The surface this binder covers is mostly greasy: a helix and the loop after it offer proline, isoleucine, tyrosine and valine side chains, and a phenylalanine from near the far end of the chain joins them. Polar and charged residues sit around that patch. What should a small helical protein place against such a surface?

The target is a nucleotidyltransferase family protein from Nitrososphaerota, possibly one domain of a longer chain. Nothing here was measured in a binding experiment; structures and outcomes alike come from a structure prediction model.

Target sequence: MTQALILAGGRGERLRPITDYVPKPLVPLDNIPLLEWQLRYLQQFDIYDVVICAGYKTELIQNFLNRGRYSQVNISVESEPLGTGGAIKNAANYIHDEFYVLNGDIITDIDINLIKHNHVASVPLRTQFGTLNIKGDSIVEFNEKQIIKDRWINAGIYHFGTDVLKDLPIKGDIERTLFPVWAQKGKLKVAKFPNAKWYSIDSFKDLHKCSSHVRDIITPKSPY

Starting binder, 83 residues: DDDEEALKLLKKLISFFPVWKEMIDPKQLEELVKSLMEKLKDISKEKIKEFFSREELEQMLDVAKFAGDEELAEFIEEVIEEM

The predicted pose of the binder on its target:
């Protein structure tokens, strides 16, 4: 049975003042809550055993899950901000074997089955500016493309077994604690997705930009 | 300024309300709406008319009626009539 954790612990500061009243997972993206898009994404891969890691306005999230036919989805409640690593460790009692971790602000068409044990999904780095290839004081190439070749970013989807739990902090971000250590030990692998559609939803601009594309990215077939 | 931020917030409320109405418990949503809509009472009719379309104001009227705030609903109706 495949499990997934959705990391939804943030306050959504860049969506203020809306997020002073409603947690970020319930902010609509093209008329569907962000959290529901992620649940539908996981359902494309037959992942129904899901745990939401959250600490802000969790009663509203629970009510959404109950009303939206997601009553089997559990919430791992964080009584204080734990960071991404602490959030996973706090959810340990829900984890029984291998599991995926999904950042709660990601919308993507990445095939989660291609993310193997101890792999981090990655997409190409995109910049808002063109770049320069330089040799000494000379500019040898002017690149107007926004995608940087051979530079890869953390796409916010991971695949782990329960052995990761021992190395996770009680409090702290996995990116600043476990990941650097495991990288130095050669224990952390990358799954590269050069052609994936991938959005990180942090601001209202991100919501607007993604809104016209999300139905092409996540196309769940409802079995009526 | 504070007025402009409140107006932007209210515009987001209008756009999100139909979705939230379907998924948030009605009692919790009523409390949320009342908190957000209170900000409108401190803004002049002139600024409100300048910022919102008639259609948006009619949607806002529906939100005020959902919240059971008759004074606010009457205020919004007055603004609509002055357009």
């Amino acid at each position: 049975m495949t499990q997934a954790l959705i990391l939804a612990g943030g306050r959504g500061e860049r969506l203020r003042p809306i997020t002073d009243y409603v947690p970020k997972p319930l902010v609509p993206l093209d008329n569907i809550p962000l959290l529901e898009w992620q649940l539908r994404y996981l359902q494309q891969f037959d992942i129904y055993d899901v745990v939401i890691c959250a600490g802000y306005k969790t009663e509203l999230i629970q009510n959404f899950l109950n009303r939206g036919r997601y009553s089997q989805v559990n919430i791992s409640v964080e009584s204080e901000p734990l960071g991404t690593g602490g959030a996973i460790k706090n959810a340990a009692n829900y984890i029984h074997d291998e599991f995926y971790v999904l950042n709660g602000d990601i919308i993507t068409d990445i095939d989660i089955n291609l993310i193997k044990h101890n792999h981090v999904a990655s997409v190409p780095l995109r910049t808002q500016f063109g770049t320069l290839n330089i040799k000494g004081d000379s500019i040898v190439e002017f690149n107007e493309k926004q995608i940087i070749k051979d530079r890869w970013i953390n796409a916010g989807i991971y695949h782990f077994g329960t052995d990761v739990l021992k190395d996770l902090p009680i409090k702290g971000d996995i990116e600043r604690t476990l990941f650097p250590v495991w990288a130095q030990k050669g224990k952390l692998k990358v799954a590269k997705f050069p052609n994936a559609k991938w959005y990180s939803i942090d601001s209202f601009k991100d919501l607007h930009k993604c809104s016209s594309h999300v139905r092409d990215i996540i196309t769940p077939k409802s079995p009526y | 300024d504070d007025d402009e931020e409140a107006l932007k917030l209210l515009k987001k409320l209008i756009s999100f309300f139909p979705v939230w109405k379907e998924m948030i418990d009605p009692k919790q949503l009523e409390e949320l709406v009342k908190s957000l809509m209170e900000k409108l009472k401190d803004i002049s009719k002139e600024k409100i008319k300048e910022f919102f379309s008639r259609e948006e104001l009619e949607q806002m009227l529906d939100v005020a009626k959902f919240a059971g705030d008759e004074e606010l609903a009457e205020f919004i109706e007055e603004v609509i009539e002055e357009m």

Two binder helices do the work. On helix 1, Leu9, Lys12, Phe16, Val19, Trp20 and Met23 face the target, meeting residues such as Pro17, Ile18, Pro28 and Phe204. On helix 2, Leu32, Ser35 and Leu36 lean on the target's Tyr21, while Gln28 reaches Leu60 and Asn63. This starting design is the first baseline. Each variant is compared with the baseline of the moment, and replaces it only if predicted to be better.

## Leu9Arg/Phe16Lys

Would the Leu9Arg/Phe16Lys variant hurt the binder's grip on the target?

Prediction: Yes, it would weaken binding, and by a large margin. The baseline stays. Both positions are on helix 1, where Leu9 packs against the target's Pro17 and Ile18, and Phe16 against Ile18, Val27, Pro28 and Phe204. With the substitutions, the model can no longer place the binder with confidence, so there are no new contacts to read. A likely reason is that two positive charges replace greasy side chains on a greasy surface. The pair cannot tell us which matters more.

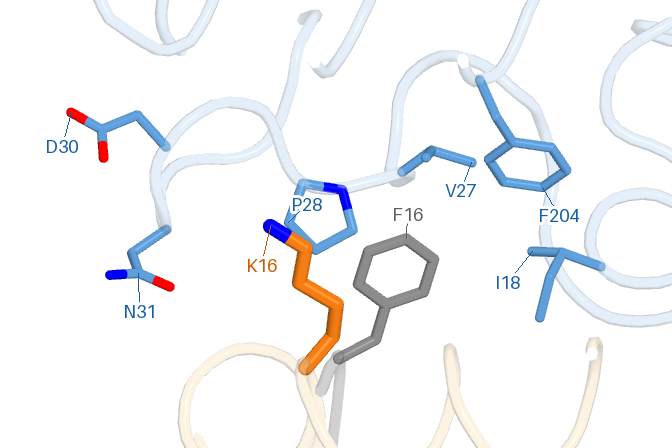
Phe16Lys, laid onto the earlier design's pose, near the target's Ile18, Val27, Pro28, Asp30, Asn31 and Phe204 (old side chain gray, new one orange, target residues blue). Here and below, any dashes link polar atoms that lie close in one sampled model; only those that persist from model to model count as bonds in the text.

## Leu36Val

Briefly: Leu36Val and binding?

Prediction: No real effect. The baseline stays. Leu36 sits on helix 2 and packs on the target's Tyr21, and Val36 does the same. Valine is smaller but still greasy, which probably suffices for this single contact.

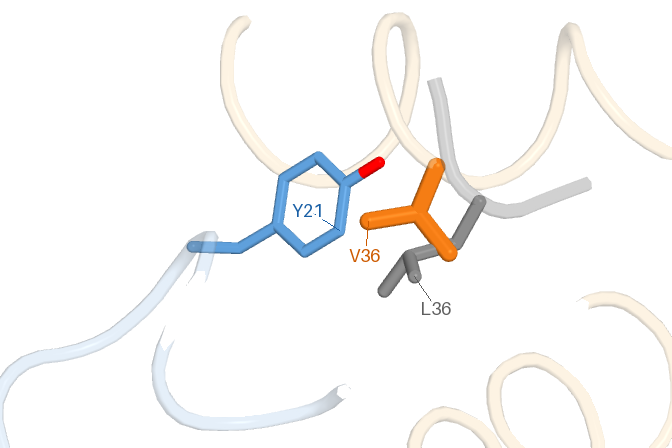
Leu36Val beside the target's Tyr21.

## Leu9Arg/Val19Trp

What is the expected binding outcome of Leu9Arg/Val19Trp?

Prediction: Probably much diminished binding. The baseline stays. Leu9 again gives up its place against Pro17 and Ile18, this time while Val19, further along helix 1, exchanges its packing on the target's Pro28, Asn31 and Pro33 for a far bulkier ring. No trustworthy placement comes back. The charge at position 9 may be to blame, or the bulk at position 19 may be; neither substitution is isolated.

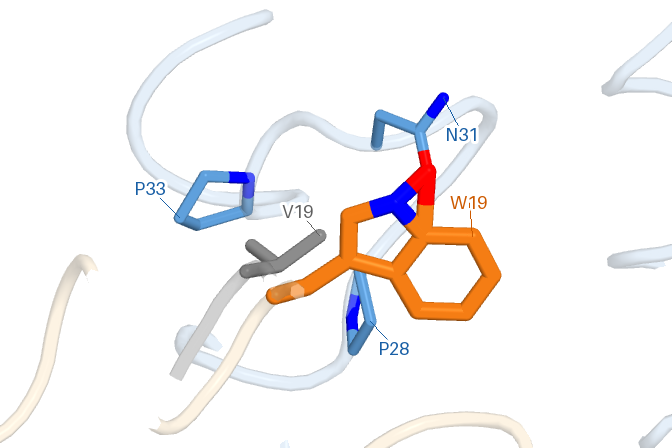
Val19Trp near the target's Pro28, Asn31 and Pro33.

## Glu22Trp/Leu36Val

Does Glu22Trp/Leu36Val give this binder better affinity for the target than the baseline has?

Prediction: No, far poorer affinity. The baseline stays. Glu22, on helix 1, only grazes the target's Arg67, and Leu36 packs on Tyr21. The model loses its confident placement of the binder. Which substitution is responsible? Leu36Val alone makes little difference to this same baseline, so suspicion falls on Glu22Trp. Perhaps a large aromatic ring suits this charged neighborhood poorly, though the contacts cannot confirm it.

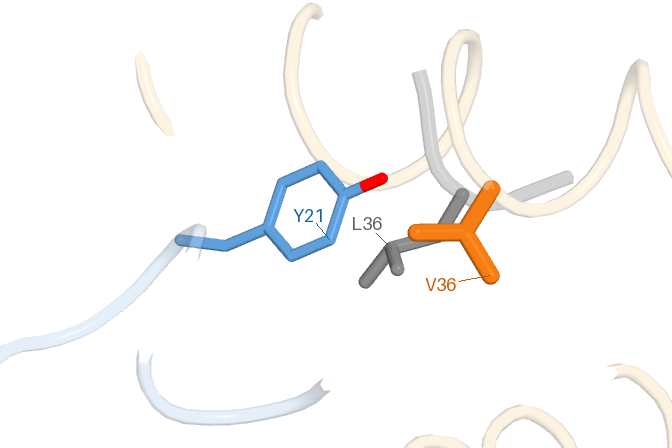
Leu36Val, laid onto the earlier design's pose, beside the target's Tyr21.

## Leu32Phe

Would the Leu32Phe variant bind the target weaker than the baseline, or stronger?

Prediction: Stronger, most likely. This variant becomes the new baseline. Leu32 is on helix 2, packed against the target's Tyr21 and Val22, and Phe32 keeps both neighbors. Phe16 loses its packing on Ile18, so the contact list does not simply grow. The gain may come from a larger, aromatic side chain covering more of Tyr21 and Val22.

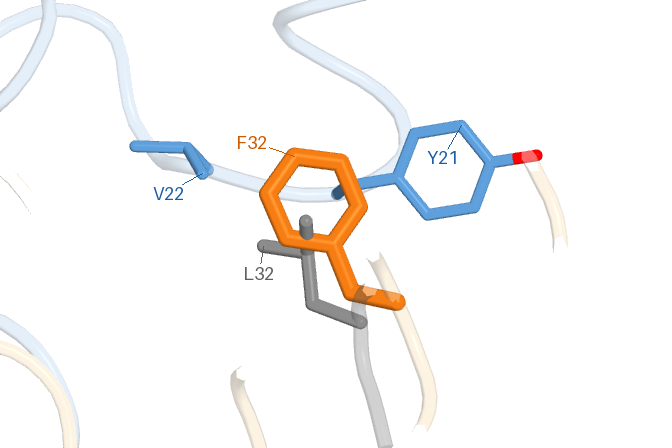
Leu32Phe against the target's Tyr21 and Val22.

## Phe16Gln

With Phe32 now in place, would the Phe16Gln variant hurt the binder's grip on the target?

Prediction: Yes, it would weaken binding severely. The baseline stays. In this baseline Phe16 packs on the target's Val27 and Pro28. With glutamine there, the model offers no dependable pose. Glutamine is polar and has no ring, so it is probably a poor partner for these greasy residues.

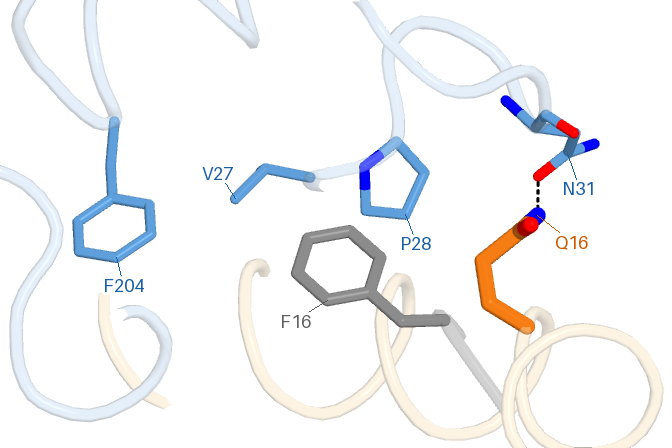
Phe16Gln near the target's Val27, Pro28, Asn31 and Phe204.

## Phe16Tyr

A gentler change, then, one that keeps the ring. Briefly: Phe16Tyr and binding?

Prediction: Impairs it, though less drastically than glutamine does. The baseline stays. Tyr16 holds on to Val27 and Pro28 and even adds Ile18, yet Phe32 on helix 2 loses its packing on the target's Val22. The added hydroxyl may be unwelcome in such greasy company. One more contact at the changed position does not guarantee a better prediction.

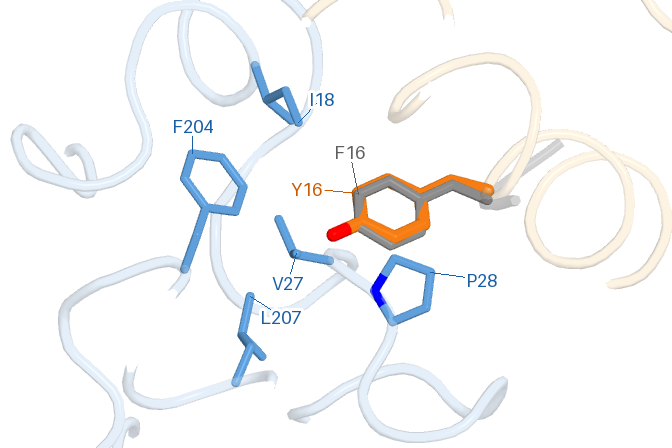
Phe16Tyr near the target's Ile18, Val27, Pro28, Phe204 and Leu207.

## Lys12His/Phe16Gln

What is the expected binding outcome of Lys12His/Phe16Gln?

Prediction: Probably much diminished binding. The baseline stays. Lys12 lies one helical turn before Phe16 and packs on the target's Phe204. No confident placement survives the double change. Phe16Gln alone is already enough to do this, most likely through the loss of a greasy ring, so the result says almost nothing about histidine at position 12.

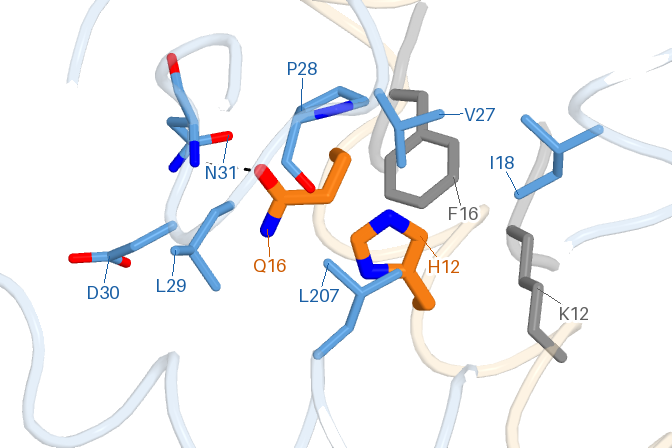
Lys12His and Phe16Gln near the target's Ile18, Val27, Pro28, Leu29, Asp30, Asn31 and Leu207.

## Lys8Tyr/Phe16Gln

Does Lys8Tyr/Phe16Gln give this binder better affinity for the target than the baseline has?

Prediction: No, much poorer affinity. The baseline stays. Lys8, on helix 1, has no lasting contact with the target, while Phe16 packs on Val27 and Pro28. Once more the model cannot settle on a pose, and once more Phe16Gln is sufficient explanation. If Tyr8 helps at all, it does not make up for the missing phenylalanine.

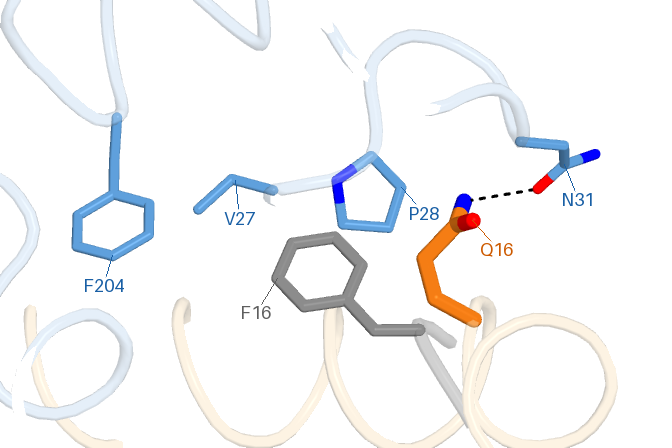
Phe16Gln, from the double variant, near the target's Val27, Pro28, Asn31 and Phe204.

## Lys12Phe

Lys12 rests on a phenylalanine, Phe204. Would the Lys12Phe variant bind the target weaker than the baseline, or stronger?

Prediction: Weaker, most likely, and by a wide margin. The baseline stays. Ring against ring sounds attractive, but the model returns no reliable pose, so the contacts leave the result unexplained. One possibility is that this position needs some polar character, which lysine has and phenylalanine lacks.

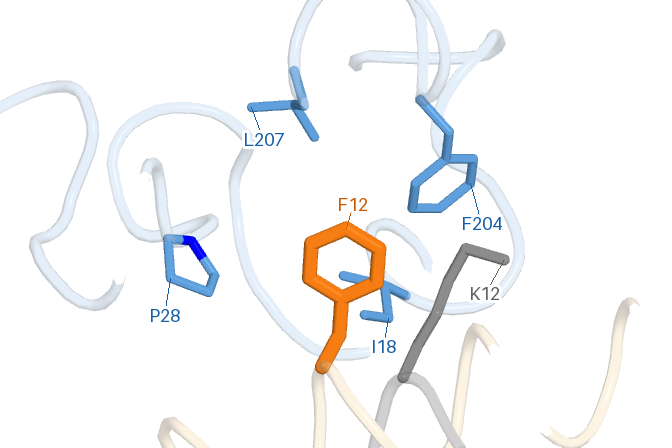
Lys12Phe near the target's Ile18, Pro28, Phe204 and Leu207.

## Gln28Arg

Would the Gln28Arg variant hurt the binder's grip on the target?

Prediction: Yes, it would weaken binding. The baseline stays. Gln28, near the start of helix 2, lightly touches the target's Glu59, Leu60 and Asn63. Arg28 packs on Leu60 but also comes close to the target's Lys57. Two positive charges repel, which probably outweighs both that packing and the contact Phe16 regains with Ile18.

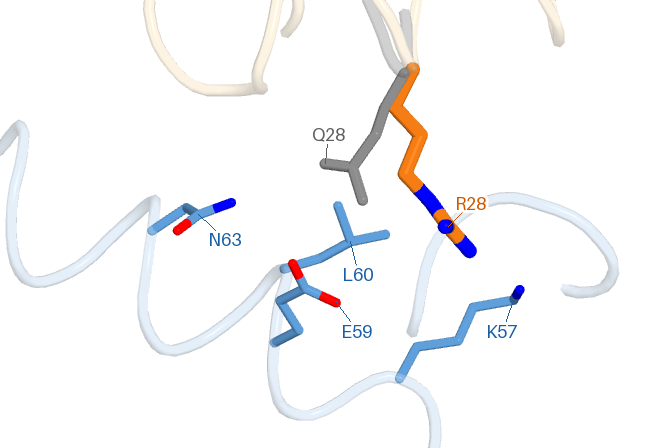
Gln28Arg near the target's Lys57, Glu59, Leu60 and Asn63.

## Phe32Arg

Briefly: Phe32Arg and binding?

Prediction: Impairs it badly. The baseline stays. Phe32 packs on the target's Tyr21 and Val22, and putting arginine there costs the model its confident pose. The likely reason is that a charged side chain cannot replace a greasy ring beside Val22. Leucine is tolerated here and phenylalanine is predicted to be better; arginine is neither greasy nor aromatic.

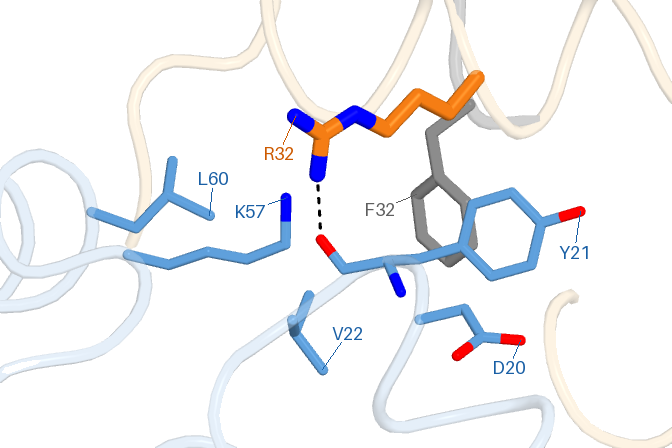
Phe32Arg near the target's Asp20, Tyr21, Val22, Lys57 and Leu60.

## Glu22Lys

Here a negative charge near the target's Arg67 becomes a positive one. What is the expected binding outcome of Glu22Lys?

Prediction: Probably about unchanged binding. The baseline stays. In the baseline, the backbone of Glu22, not its side chain, hydrogen-bonds to Arg67. With Lys22 only a faint touch on Arg67 remains. Since losing the bond and reversing the charge cost so little, this contact probably contributes little to the predicted binding.

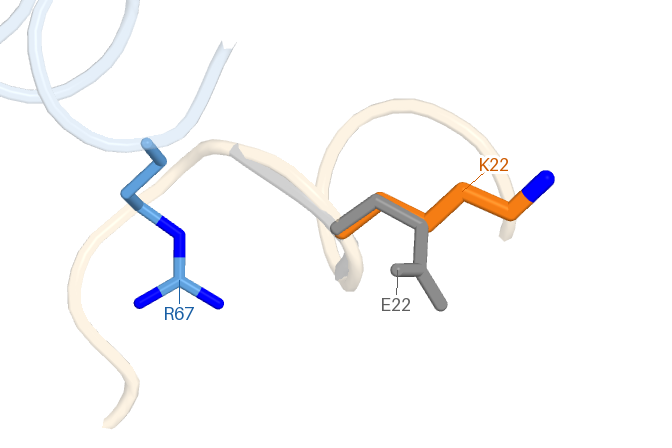
Glu22Lys beside the target's Arg67.

## Trp20Leu/Leu36Val

Does Trp20Leu/Leu36Val give this binder better affinity for the target than the baseline has?

Prediction: No, far poorer affinity. The baseline stays. Trp20, on helix 1, packs on the target's Ile18, Val22 and Pro28, and its side chain hydrogen-bonds to the backbone of Leu26. Leu36 packs on Tyr21. The variant yields no confident pose. Leu36Val alone is close to neutral in the starting design, so Trp20Leu is the likelier cause: leucine is greasy, but smaller, and its side chain cannot hydrogen-bond.

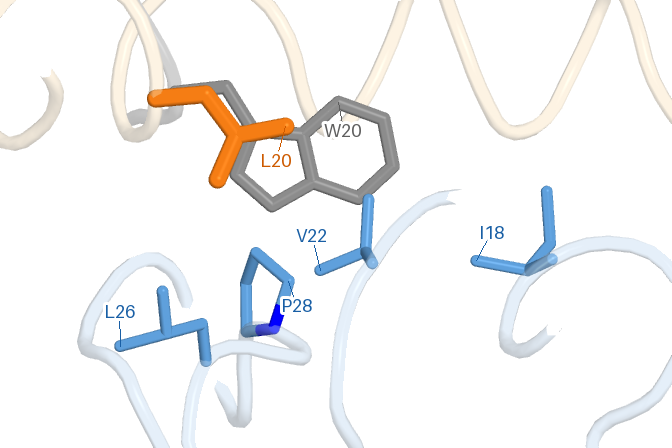
Trp20Leu near the target's Ile18, Val22, Leu26 and Pro28.

## Leu36Ala

Would the Leu36Ala variant bind the target weaker than the baseline, or stronger?

Prediction: Probably neither; roughly equal. The baseline stays. Even the small Ala36 still packs on the target's Tyr21. Elsewhere, Phe16 gains Ile18 and Ile24 gains Leu26, without any clear predicted benefit. Side-chain size at position 36 seems to matter little.

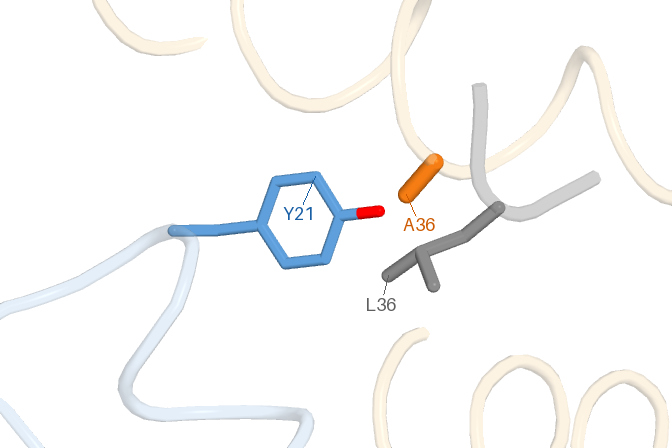
Leu36Ala beside the target's Tyr21.

## Lys12Tyr/Leu36Ile

Would the Lys12Tyr/Leu36Ile variant hurt the binder's grip on the target?

Prediction: No, it would improve it. This variant becomes the new baseline. Tyr12 packs on the target's Phe204 as Lys12 does, and Ile36 stays on Tyr21. The new contacts appear elsewhere on helix 1: Glu5 forms a salt bridge with the target's Arg16 and packs on Pro17, and Leu9 reaches Tyr21. Tyrosine may help by pairing a ring with a polar hydroxyl, which phenylalanine lacks. Still, the two substitutions arrive together, and neither is tested alone.

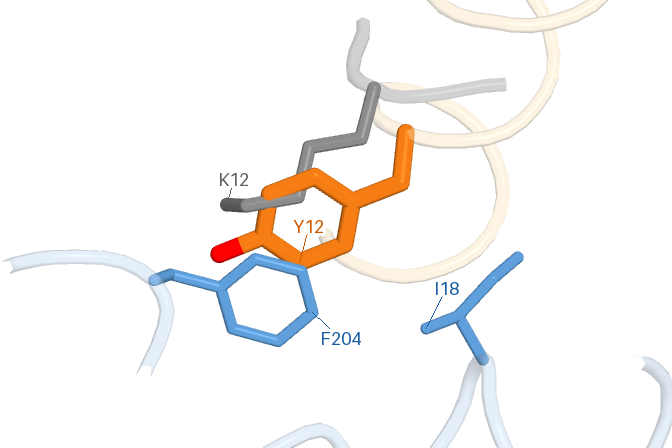
Lys12Tyr near the target's Ile18 and Phe204.

## Tyr12His

Position 12 again, now starting from tyrosine. Briefly: Tyr12His and binding?

Prediction: Improves it. This variant becomes the new baseline. His12 packs on the target's Phe204, just as Tyr12 does, so the listed contact does not explain the gain. Histidine's ring is smaller and more polar while still aromatic, and that balance may suit the spot.

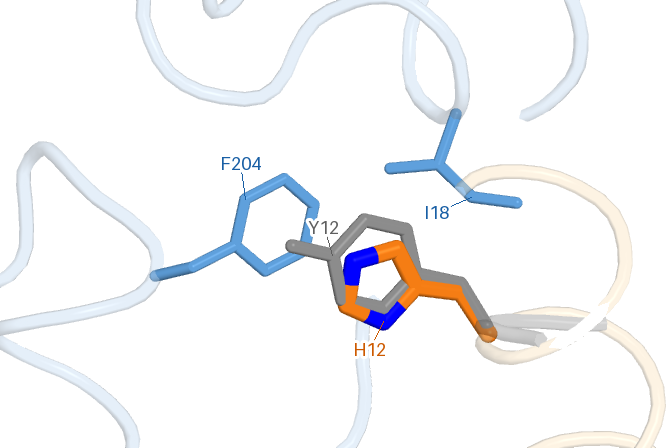
Tyr12His near the target's Ile18 and Phe204.

## Lys8Tyr

Earlier, Lys8Tyr came paired with a damaging partner. What is its expected binding outcome alone?

Prediction: Probably diminished binding. The baseline stays. Neither Lys8 nor Tyr8 makes a steady contact with the target, so the contacts give no explanation. Possibly a charged side chain is simply more at ease than a large ring where there is no partner to pack on.

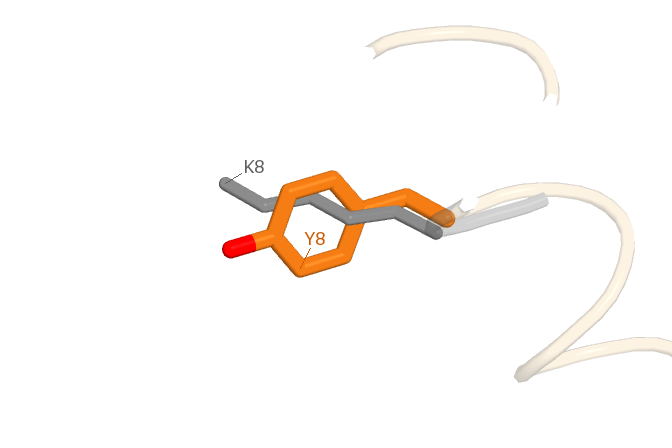
Lys8Tyr on binder helix 1, with no target residue close enough to be drawn.

## The design that remains

The overall best is the baseline left standing, which differs from the start by Lys12His, Leu32Phe and Leu36Ile.

Final binder: DDDEEALKLLKHLISFFPVWKEMIDPKQLEEFVKSIMEKLKDISKEKIKEFFSREELEQMLDVAKFAGDEELAEFIEEVIEEM

It is predicted to bind far better than the starting design, with a confidently modelled interface.

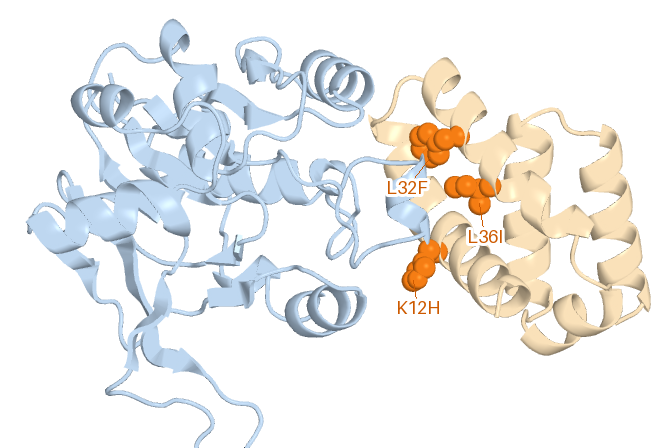
The whole final complex, target pale blue and binder pale orange, with the side chains that differ from the start as orange spheres.

## What this target wants from a binder

Which positions carry the interface? On helix 1, the predictions favor a phenylalanine at 16, set among the target's Ile18, Val27, Pro28 and Phe204. Glutamine there is predicted to be ruinous, and even tyrosine costs something. They also favor keeping Trp20, which packs on Ile18, Val22 and Pro28 and hydrogen-bonds to the backbone of Leu26, though its replacement was tried only alongside a second change. Leu9 and Val19 are best left greasy and modest in size, a tentative lesson, since neither was altered alone.

Position 12, against Phe204, favors a ring with polar character: histidine over tyrosine, with plain phenylalanine strongly disfavored. On helix 2, position 32 wants a greasy side chain, preferably phenylalanine, against Tyr21 and Val22. Position 36 needs only something small to medium and greasy on Tyr21.

What should be avoided? Charge in the greasy center, as arginine at 32 shows most clearly, and added positive charge at 28, close to the target's Lys57. At the edge, position 22 accepts either charge, but tryptophan there looks risky. At position 8, which touches nothing steadily, the predictions favor keeping lysine over tyrosine.